Target sequence, the post-segregation killing protein PndC from Enterobacteriaceae: MFRTVYCHLHGEPTWNGRILHTHYATGQLAEALVEHGDIRCLGPRCDKPAGHTLQNPVDGVTAYYGRDSGFRMDSEAREYRSFREAIATESTEEVRFHYVFIDGYWKVMYRTPEGWKMKALALALRRCPK

Starting sequence of the 65-residue minibinder: RTFARFLLASGEAAGALPPSEARELSLEVFSEILEHFGVPDPDATIERFRADPAYPRRFWERDND

The two are predicted to dock like this:
């Protein structure tokens, strides 16, 4: 089973990738990250401090479309039976990166002229310019 | 303007499955991934993953190739 969420902003490895690698590096943390569904903006923390909303987000806190909007939105995480099913359903032309947590660490899927490829997120981050 | 998806294999939380079951689940998922990406000889690669638990990380950390 795969649980998937969308993240609207800053999907590139130098931003979302670094936050995932640094702050969501365990299965427990990754599960906590996706628990509240689709994300507008990823931050180092995913708890809900007082005053945190989509309209007025607390700095460094992940902003969720459902949890933080004050309205019930259709933004819950989606579940798929297999990796192939998840990727086939969730791959749109607008999604440039998939971050996959499996076997204890993040991997990143990225597009090349030959199609989608995957490598360890840590490797992708070592190759990014500052 | 750069959109992303975060995908999590269910049961990746520590202690959710006995170690042998967690490992077999990971190998099944890796097999799907290798076939999806068209890795040459995926069955041989999975057998290397099975024989050496540290090899999958080295496999995904190799650049290019």
């Amino acid at each position: 089973m795969f649980r998937t969420v969308y993240c609207h902003l800053h999907g590139e490895p130098t931003w979302n990738g670094r936050i995932l690698h640094t702050h969501y590096a365990t299965g427990q943390l990754a599960e906590a990250l996706v628990e509240h569904g689709d994300i507008r903006c990823l931050g180092p923390r995913c708890d809900k401090p007082a005053g945190h909303t989509l309209q007025n987000p607390v700095d460094g806190v992940t902003a969720y479309y459902g949890r933080d909007s004050g309205f019930r939105m259709d933004s819950e995480a989606r579940e798929y039976r297999s990796f192939r099913e998840a990727i086939a359903t969730e791959s749109t032309e607008e999604v440039r990166f998939h971050y996959v947590f499996i076997d204890g660490y993040w991997k990143v899927m990225y597009r090349t002229p030959e199609g989608w490829k995957m490598k360890a997120l840590a490797l992708a981050l070592r190759r990014c310019p500052k | 303007r750069t959109f992303a998806r975060f995908l999590l294999a269910s049961g990746e939380a520590a202690g959710a499955l006995p170690p042998s079951e967690a490992r077999e689940l990971s190998l099944e998922v890796f097999s799907e991934i290798l076939e999806h990406f068209g890795v040459p000889d995926p069955d041989a690669t999975i057998e290397r993953f099975r024989a050496d638990p540290a090899y999958p990380r080295r496999f995904w950390e190799r650049d290019n190739d």

In the starting model, a binder strand running from Phe3 to Ala9 lay between two target strands, forming backbone hydrogen bonds with Arg3, Val5 and Cys7 on one side and Phe97, Tyr99 and Phe101 on the other. The binder's first helix covered a largely nonpolar surface that included target Phe83, Ile102, Met109, Trp116 and Met118, while its third helix reached target Tyr105, Lys107 and Ala120.

All structures and binding outcomes described here were predictions, with no experimental measurements behind them. Each variant was built on and compared with the baseline, the best design up to that point.

## Variant 1: Phe37Arg

Phe37Arg replaced a ring in the binder's first helix that rested against target Phe83, Met109, Trp116, Lys117 and Met118. The edit was predicted to reduce affinity sharply, and the starting design remained the baseline. The variant could not be placed reliably on the target. A charged group was probably costly to bury in this mostly hydrophobic patch.

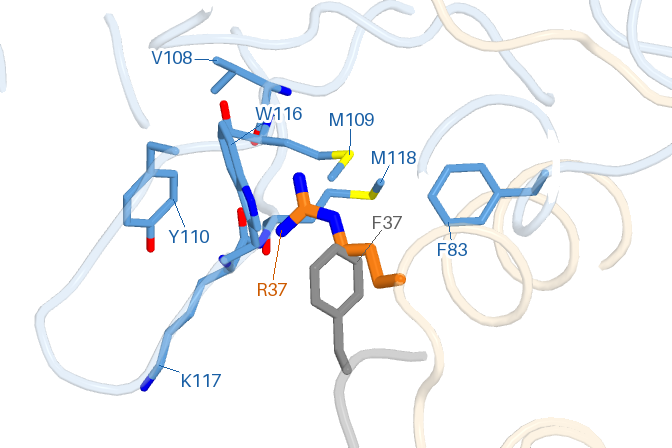
Phe37Arg laid onto the baseline pose near target Phe83, Met109 and Trp116, with the old side chain in gray, the new one in orange and target residues in blue. Dashes in these pictures mark polar contacts in a single prediction; a bond that most other predictions lack is treated as absent in the text.

## Variant 2: Leu8Asn and Val29Ala

Leu8Asn altered a strand residue touching target Ala30, Glu31, Val34 and Phe101, and Val29Ala shortened a helix residue touching target Phe2 and Ile102. The binder bearing both was modelled as binding less well than the baseline and was set aside. No dependable pose emerged. Both edits removed nonpolar surface, a plausible cause, but their effects could not be separated.

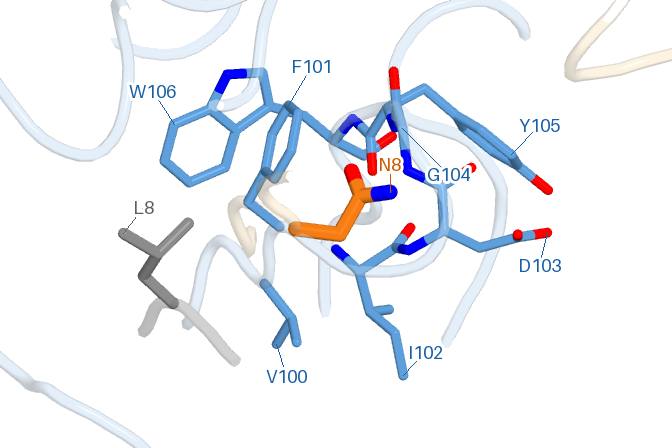
Leu8Asn superimposed on the baseline pose, with target Val100, Phe101, Ile102 and Trp106.

## Variant 3: Leu8Arg

Leu8Arg changed only the leucine that sat among target Ala30, Glu31, Val34 and Phe101. Given this edit, the binder was expected to bind worse, so the baseline stood. Its position on the target was uncertain. Although target Glu31 offered an opposite charge, the result suggested that this site preferred a compact hydrocarbon side chain.

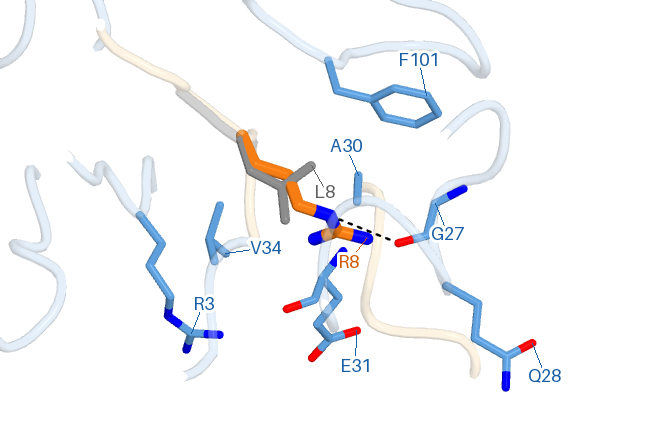
Leu8Arg with target Ala30, Glu31, Val34 and Phe101.

## Variant 4: Phe37Ile

Phe37Ile put a smaller, branched side chain in place of the ring contacting target Phe83, Met109, Trp116, Lys117 and Met118. This binder was predicted to outbind the baseline by a wide margin and became the new baseline.

Ile37 kept all of those neighbours except Phe83. Binder His36 now reached target Met109 and Trp116, while binder Trp60 lost its packing against target Ala120. Isoleucine may have let the helix settle more closely while keeping the patch covered by a nonpolar group.

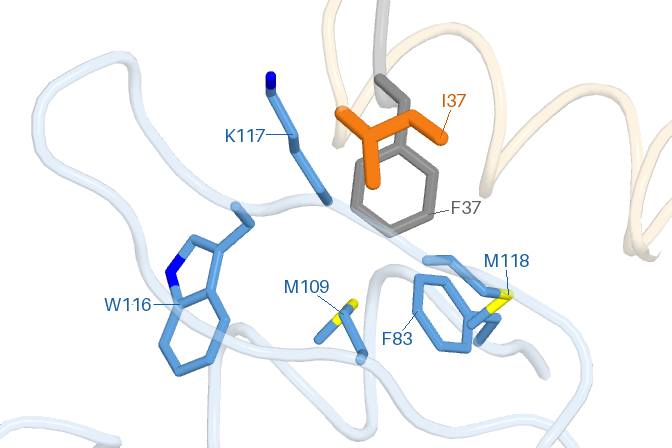
Phe37Ile among target Phe83, Met109, Trp116, Lys117 and Met118.

## Variant 5: Thr2Asp and Ala4Asp

Thr2Asp and Ala4Asp added negative charges near the binder's N-terminus, where Thr2 touched target Gly11, Glu12 and Phe97, and Ala4 touched target Gly11 and Tyr99. The pair was predicted to lower affinity greatly and was not kept.

Asp2 formed a salt bridge with target Arg96 but lay close to the like charge of Glu12. Asp4 hydrogen-bonded to target Asn16 beside the rings of Phe97 and Tyr99. Farther away, binder His36 and Ile37 lost contact with target Met109. Repulsion and the cost of stripping water from the carboxylates may have outweighed the new polar bonds.

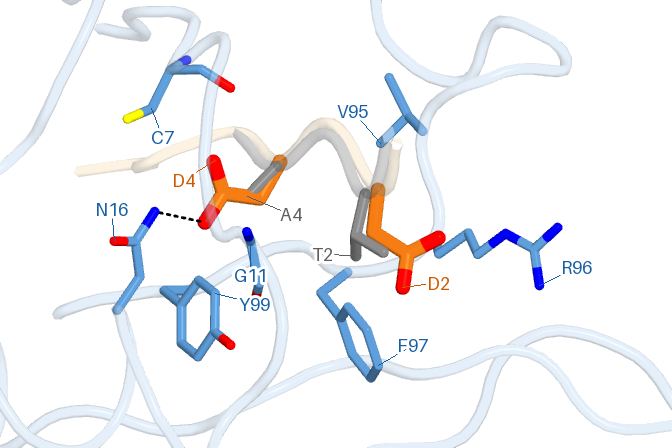
Thr2Asp and Ala4Asp with target Gly11, Asn16, Arg96, Phe97 and Tyr99.

## Variant 6: Glu32Tyr

Glu32Tyr replaced a helix residue that leaned on target Phe83 and hydrogen-bonded to its backbone. In the prediction, this binder held the target about as well as the baseline, which was retained. Tyr32 gave up the hydrogen bond and spread over target Phe83, Arg84 and Ile87, while binder Ile33 lost touch with Phe83. Contacts also shifted along the strand, and the gains and losses apparently balanced.

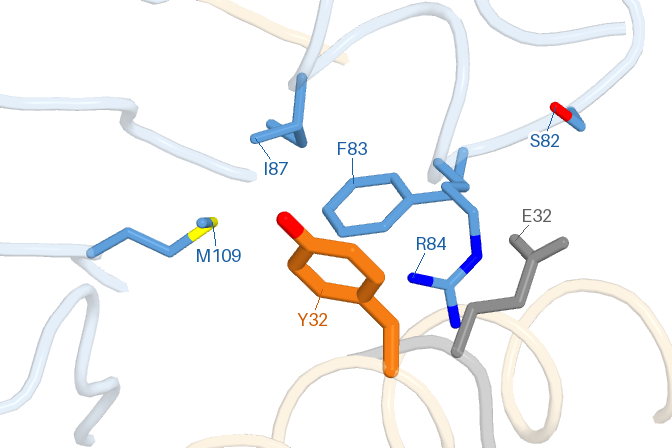
Glu32Tyr beside target Phe83, Arg84 and Ile87.

## Variant 7: His36Asn and Trp60Ile

His36Asn removed a ring lying against target Phe83, Met109 and Trp116, and Trp60Ile removed a third-helix ring lying against target Lys107 and Met118. With these edits the binder was expected to bind far worse, and neither was carried forward. The modelling gave no trustworthy arrangement of the complex. The smaller side chains may have covered the surface poorly, though either edit could have dominated.

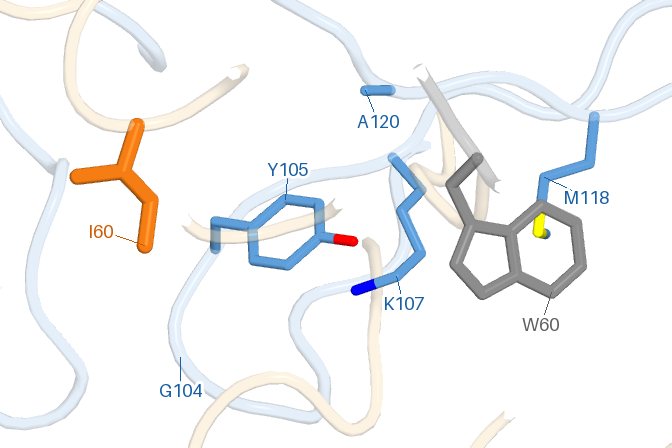
Trp60Ile laid onto the baseline pose near target Tyr105, Lys107, Met118 and Ala120.

## Variant 8: His36Phe

His36Phe exchanged the polar ring next to target Phe83, Met109 and Trp116 for a nonpolar one. The variant roughly matched the baseline in computed binding and did not replace it. Phe36 kept these neighbours and added target Ile87, but binder Glu35 lost its salt bridge with target Arg84, and binder Ile37 no longer met target Met109. The position seemed to accept either ring, with no net benefit from extra hydrophobicity.

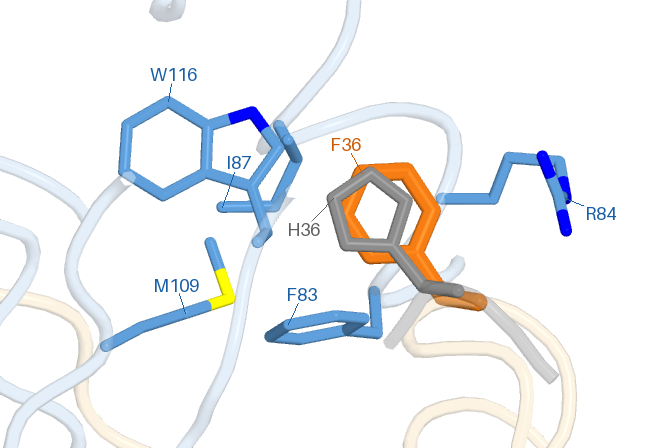
His36Phe with target Phe83, Ile87, Met109 and Trp116.

## Variant 9: Phe30Asp

Phe30Asp placed a short acid in the first helix, where the ring had met target Ile102, Asp103 and Lys107. The edit was predicted to weaken affinity severely and was dropped. The binder adopted a different pose, with Asp30 forming a salt bridge to target Arg40 and a hydrogen bond to target Tyr65. Loss of the ring, together with a negative charge near target Asp103, probably disfavored the original arrangement.

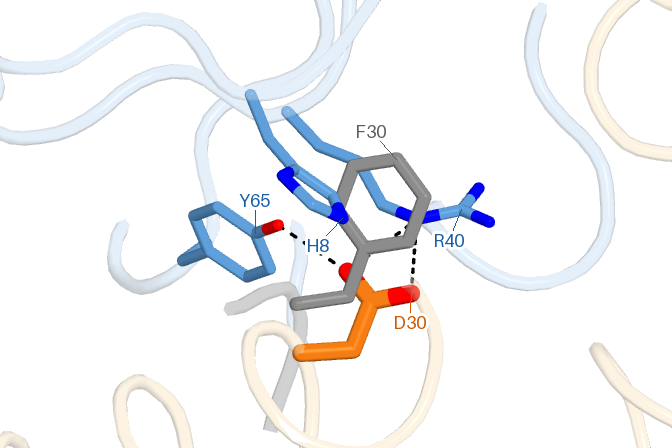
Phe30Asp with target His8, Arg40 and Tyr65, the baseline binder laid onto the new pose.

## Variant 10: Phe6Tyr and Leu8Asn

Phe6Tyr added a hydroxyl to a strand residue enclosed by target Val5, Cys7, Leu20, Leu33, Ile39, Leu42, Tyr99 and Trp106. Leu8Asn put an amide at the position facing target Ala30, Val34 and Phe101. The binder bearing both was modelled as binding much more weakly than the baseline, which stayed in place.

No reliable pose was obtained. Polar groups likely suited these hydrophobic surroundings poorly, although Phe6Tyr was not tested alone.

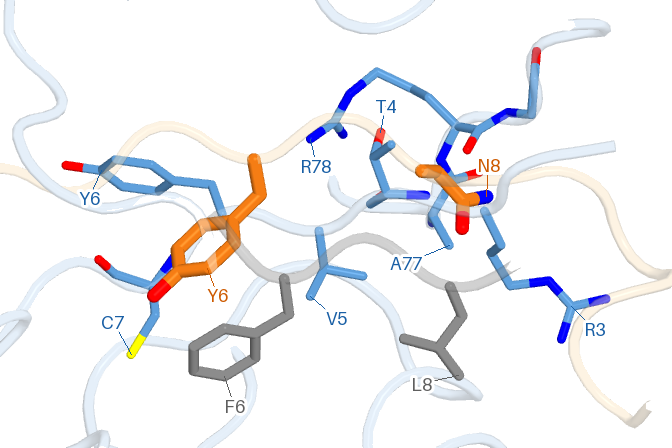
Phe6Tyr and Leu8Asn superimposed on the baseline pose, with target Arg3, Thr4, Val5, Tyr6 and Cys7.

## Variant 11: Val29Ala and Phe30Tyr

Val29Ala trimmed the side chain touching target Phe2 and Ile102, and Phe30Tyr added a hydroxyl to the ring beside target Ile102, Asp103 and Lys107. Given both edits, the binder was expected to bind better. It became the baseline, with Ile37 retained.

Tyr30 preserved the ring's contacts and added hydrogen bonds to target Asp103 and Lys107, while Ala29 touched only target Phe2. Binder Leu7 and Trp60 gained packing against target Phe83 and Ala120, respectively. The new hydrogen bonds offered a plausible explanation, but neither edit was isolated, so the gain belonged to the pair.

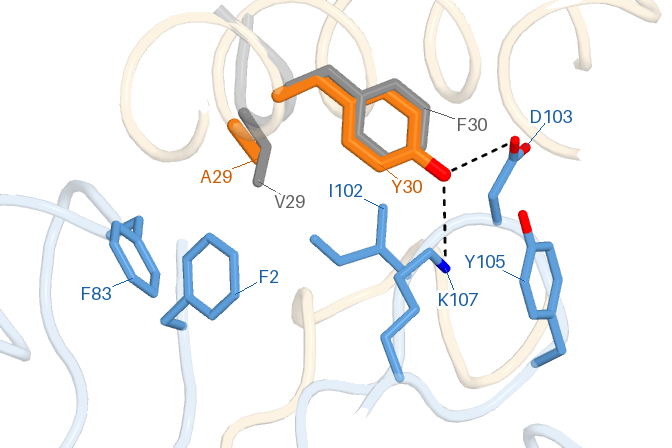
Val29Ala and Phe30Tyr with target Phe2, Ile102, Asp103 and Lys107.

## Variant 12: Leu7Pro and Glu12Gly

Leu7Pro altered a strand residue that touched target Phe2, Thr4, Phe83 and His98 and made backbone hydrogen bonds with Tyr99 and Phe101. Glu12Gly removed a binder loop side chain that hydrogen-bonded to the backbone of target Asp103. The variant fell far short of the baseline in predicted binding and was discarded.

Pro7 only grazed the target, without those backbone bonds, and Gly12 made no persistent contact. Proline lacks an amide hydrogen and probably disrupted strand pairing, though the loop edit may also have contributed.

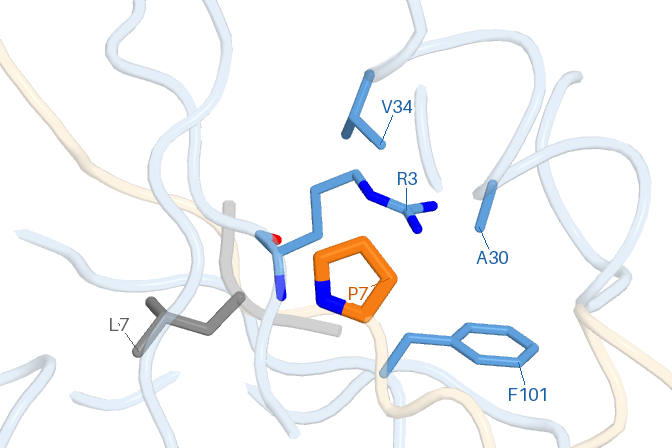
Leu7Pro near target Arg3, Ala30, Val34 and Phe101, the baseline binder laid onto the new pose.

## Variant 13: Arg5Leu and Ile37Arg

Arg5Leu replaced a strand residue that formed a salt bridge with target Glu90 and lay along Tyr6, Val95 and His98. Ile37Arg introduced a charge at the position touching target Trp116 and Lys117. Together they were predicted to reduce affinity greatly, leaving the baseline unchanged. The binding geometry was unresolved. The result agreed with the earlier arginine at position 37, and removal of the salt bridge may have added to the cost.

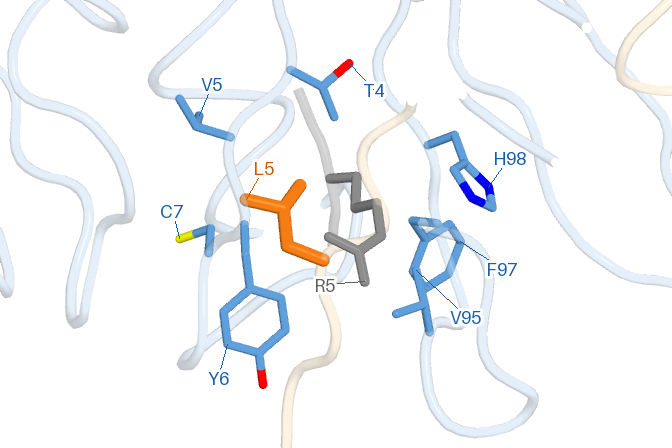
Arg5Leu laid onto the baseline pose with target Tyr6, Val95, Phe97 and His98.

## Variant 14: Arg1Val and Ala4Glu

Arg1Val changed a terminal residue that only brushed target His8 and Leu9, and Ala4Glu enlarged the side chain tucked against target Gly11, Phe97 and Tyr99. This binder was computed to hold the target less well than the baseline and was not kept.

Val1 had no lasting contact, and Glu4 made only glancing ones, losing the backbone hydrogen bond to target Cys7. As with aspartate, position 4 appeared ill suited to a larger, charged group, although both acids were tested alongside another edit.

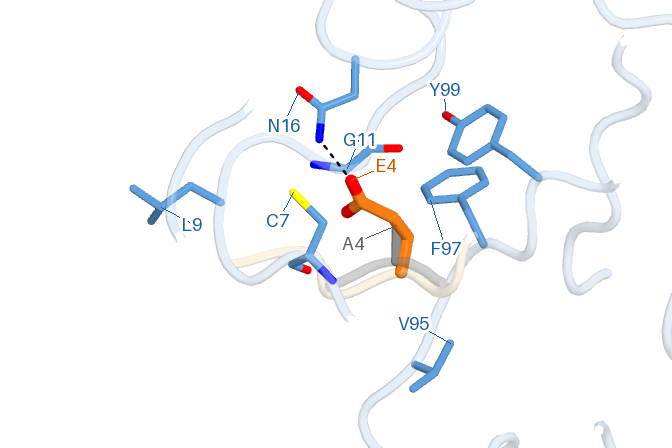
Ala4Glu with target Cys7, Gly11, Phe97 and Tyr99.

## Variant 15: Phe3Gly and Leu7Ser

Phe3Gly removed a ring contacting target Tyr6, His8, Glu94 and Val95, and Leu7Ser shortened the residue contacting target Phe2, Thr4, Phe83 and His98. With these edits the binder was expected to bind worse, and the baseline held.

Gly3 made only a backbone hydrogen bond, to target Glu94 instead of Arg96. Ser7 stayed paired with target Tyr99 and Phe101 and added a hydrogen bond to Thr4. Strand pairing thus survived, which pointed to lost side-chain packing as the likely cost.

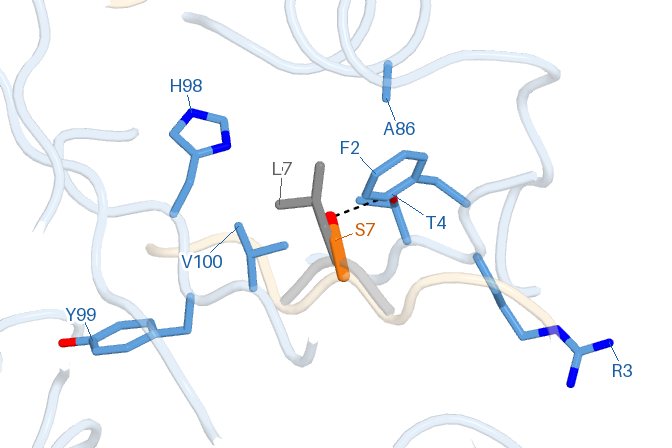
Leu7Ser with target Phe2, Thr4, His98 and Tyr99.

## Variant 16: Ile37Thr and Glu61Lys

Ile37Thr made the residue against target Trp116 and Lys117 smaller and more polar, and Glu61Lys reversed a third-helix charge that made only marginal contact with target Ala120 and Leu123. The variant was predicted to underperform the baseline by a large margin and was rejected.

Thr37 kept its neighbours and added target Met109, Lys61 remained peripheral, and binder Tyr30 lost its hydrogen bond to target Lys107. These modest changes did not explain the size of the drop, although a hydroxyl in the nonpolar patch may have played a part.

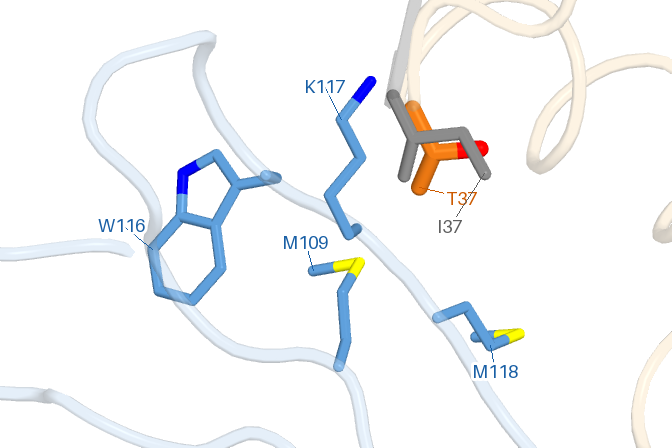
Ile37Thr with target Met109, Trp116, Lys117 and Met118.

## Final design

The best design overall was variant 11, which carried Val29Ala, Phe30Tyr and Phe37Ile and was predicted to bind far better than the start, with a confidently modelled interface.

Final sequence: RTFARFLLASGEAAGALPPSEARELSLEAYSEILEHIGVPDPDATIERFRADPAYPRRFWERDND

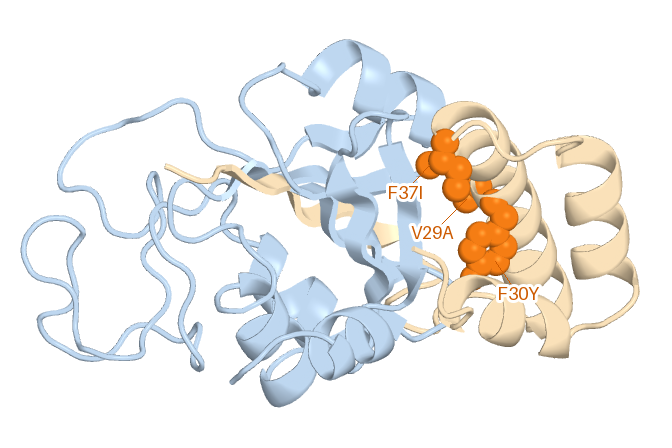
The whole final complex, with the target in pale blue, the binder in pale orange and the side chains that differ from the start as orange spheres.

## What the predictions favored

The predictions favored a binder strand paired with the target along both edges and carrying well-packed side chains. Binder Phe6 and Leu8 occupied hydrophobic sites, Phe3 and Leu7 added packing, Ala4 stayed small, and Arg5 paired with target Glu90. Variants with proline or serine at position 7, acids at position 4, or polar residues at position 8 all lost predicted affinity, though only Leu8Arg was tested alone.

On the first helix, the clearest preference was for a branched, nonpolar isoleucine at position 37, facing target Trp116 and Lys117. Position 30 favored an aromatic ring, with tyrosine hydrogen-bonding to target Asp103 and Lys107 in the best design, alongside Ala29. Position 32 tolerated glutamate or tyrosine, and position 36 histidine or phenylalanine. The predictions argued against removing the rings at positions 36 and 60 together, and against placing aspartate at position 30 or arginine at position 37.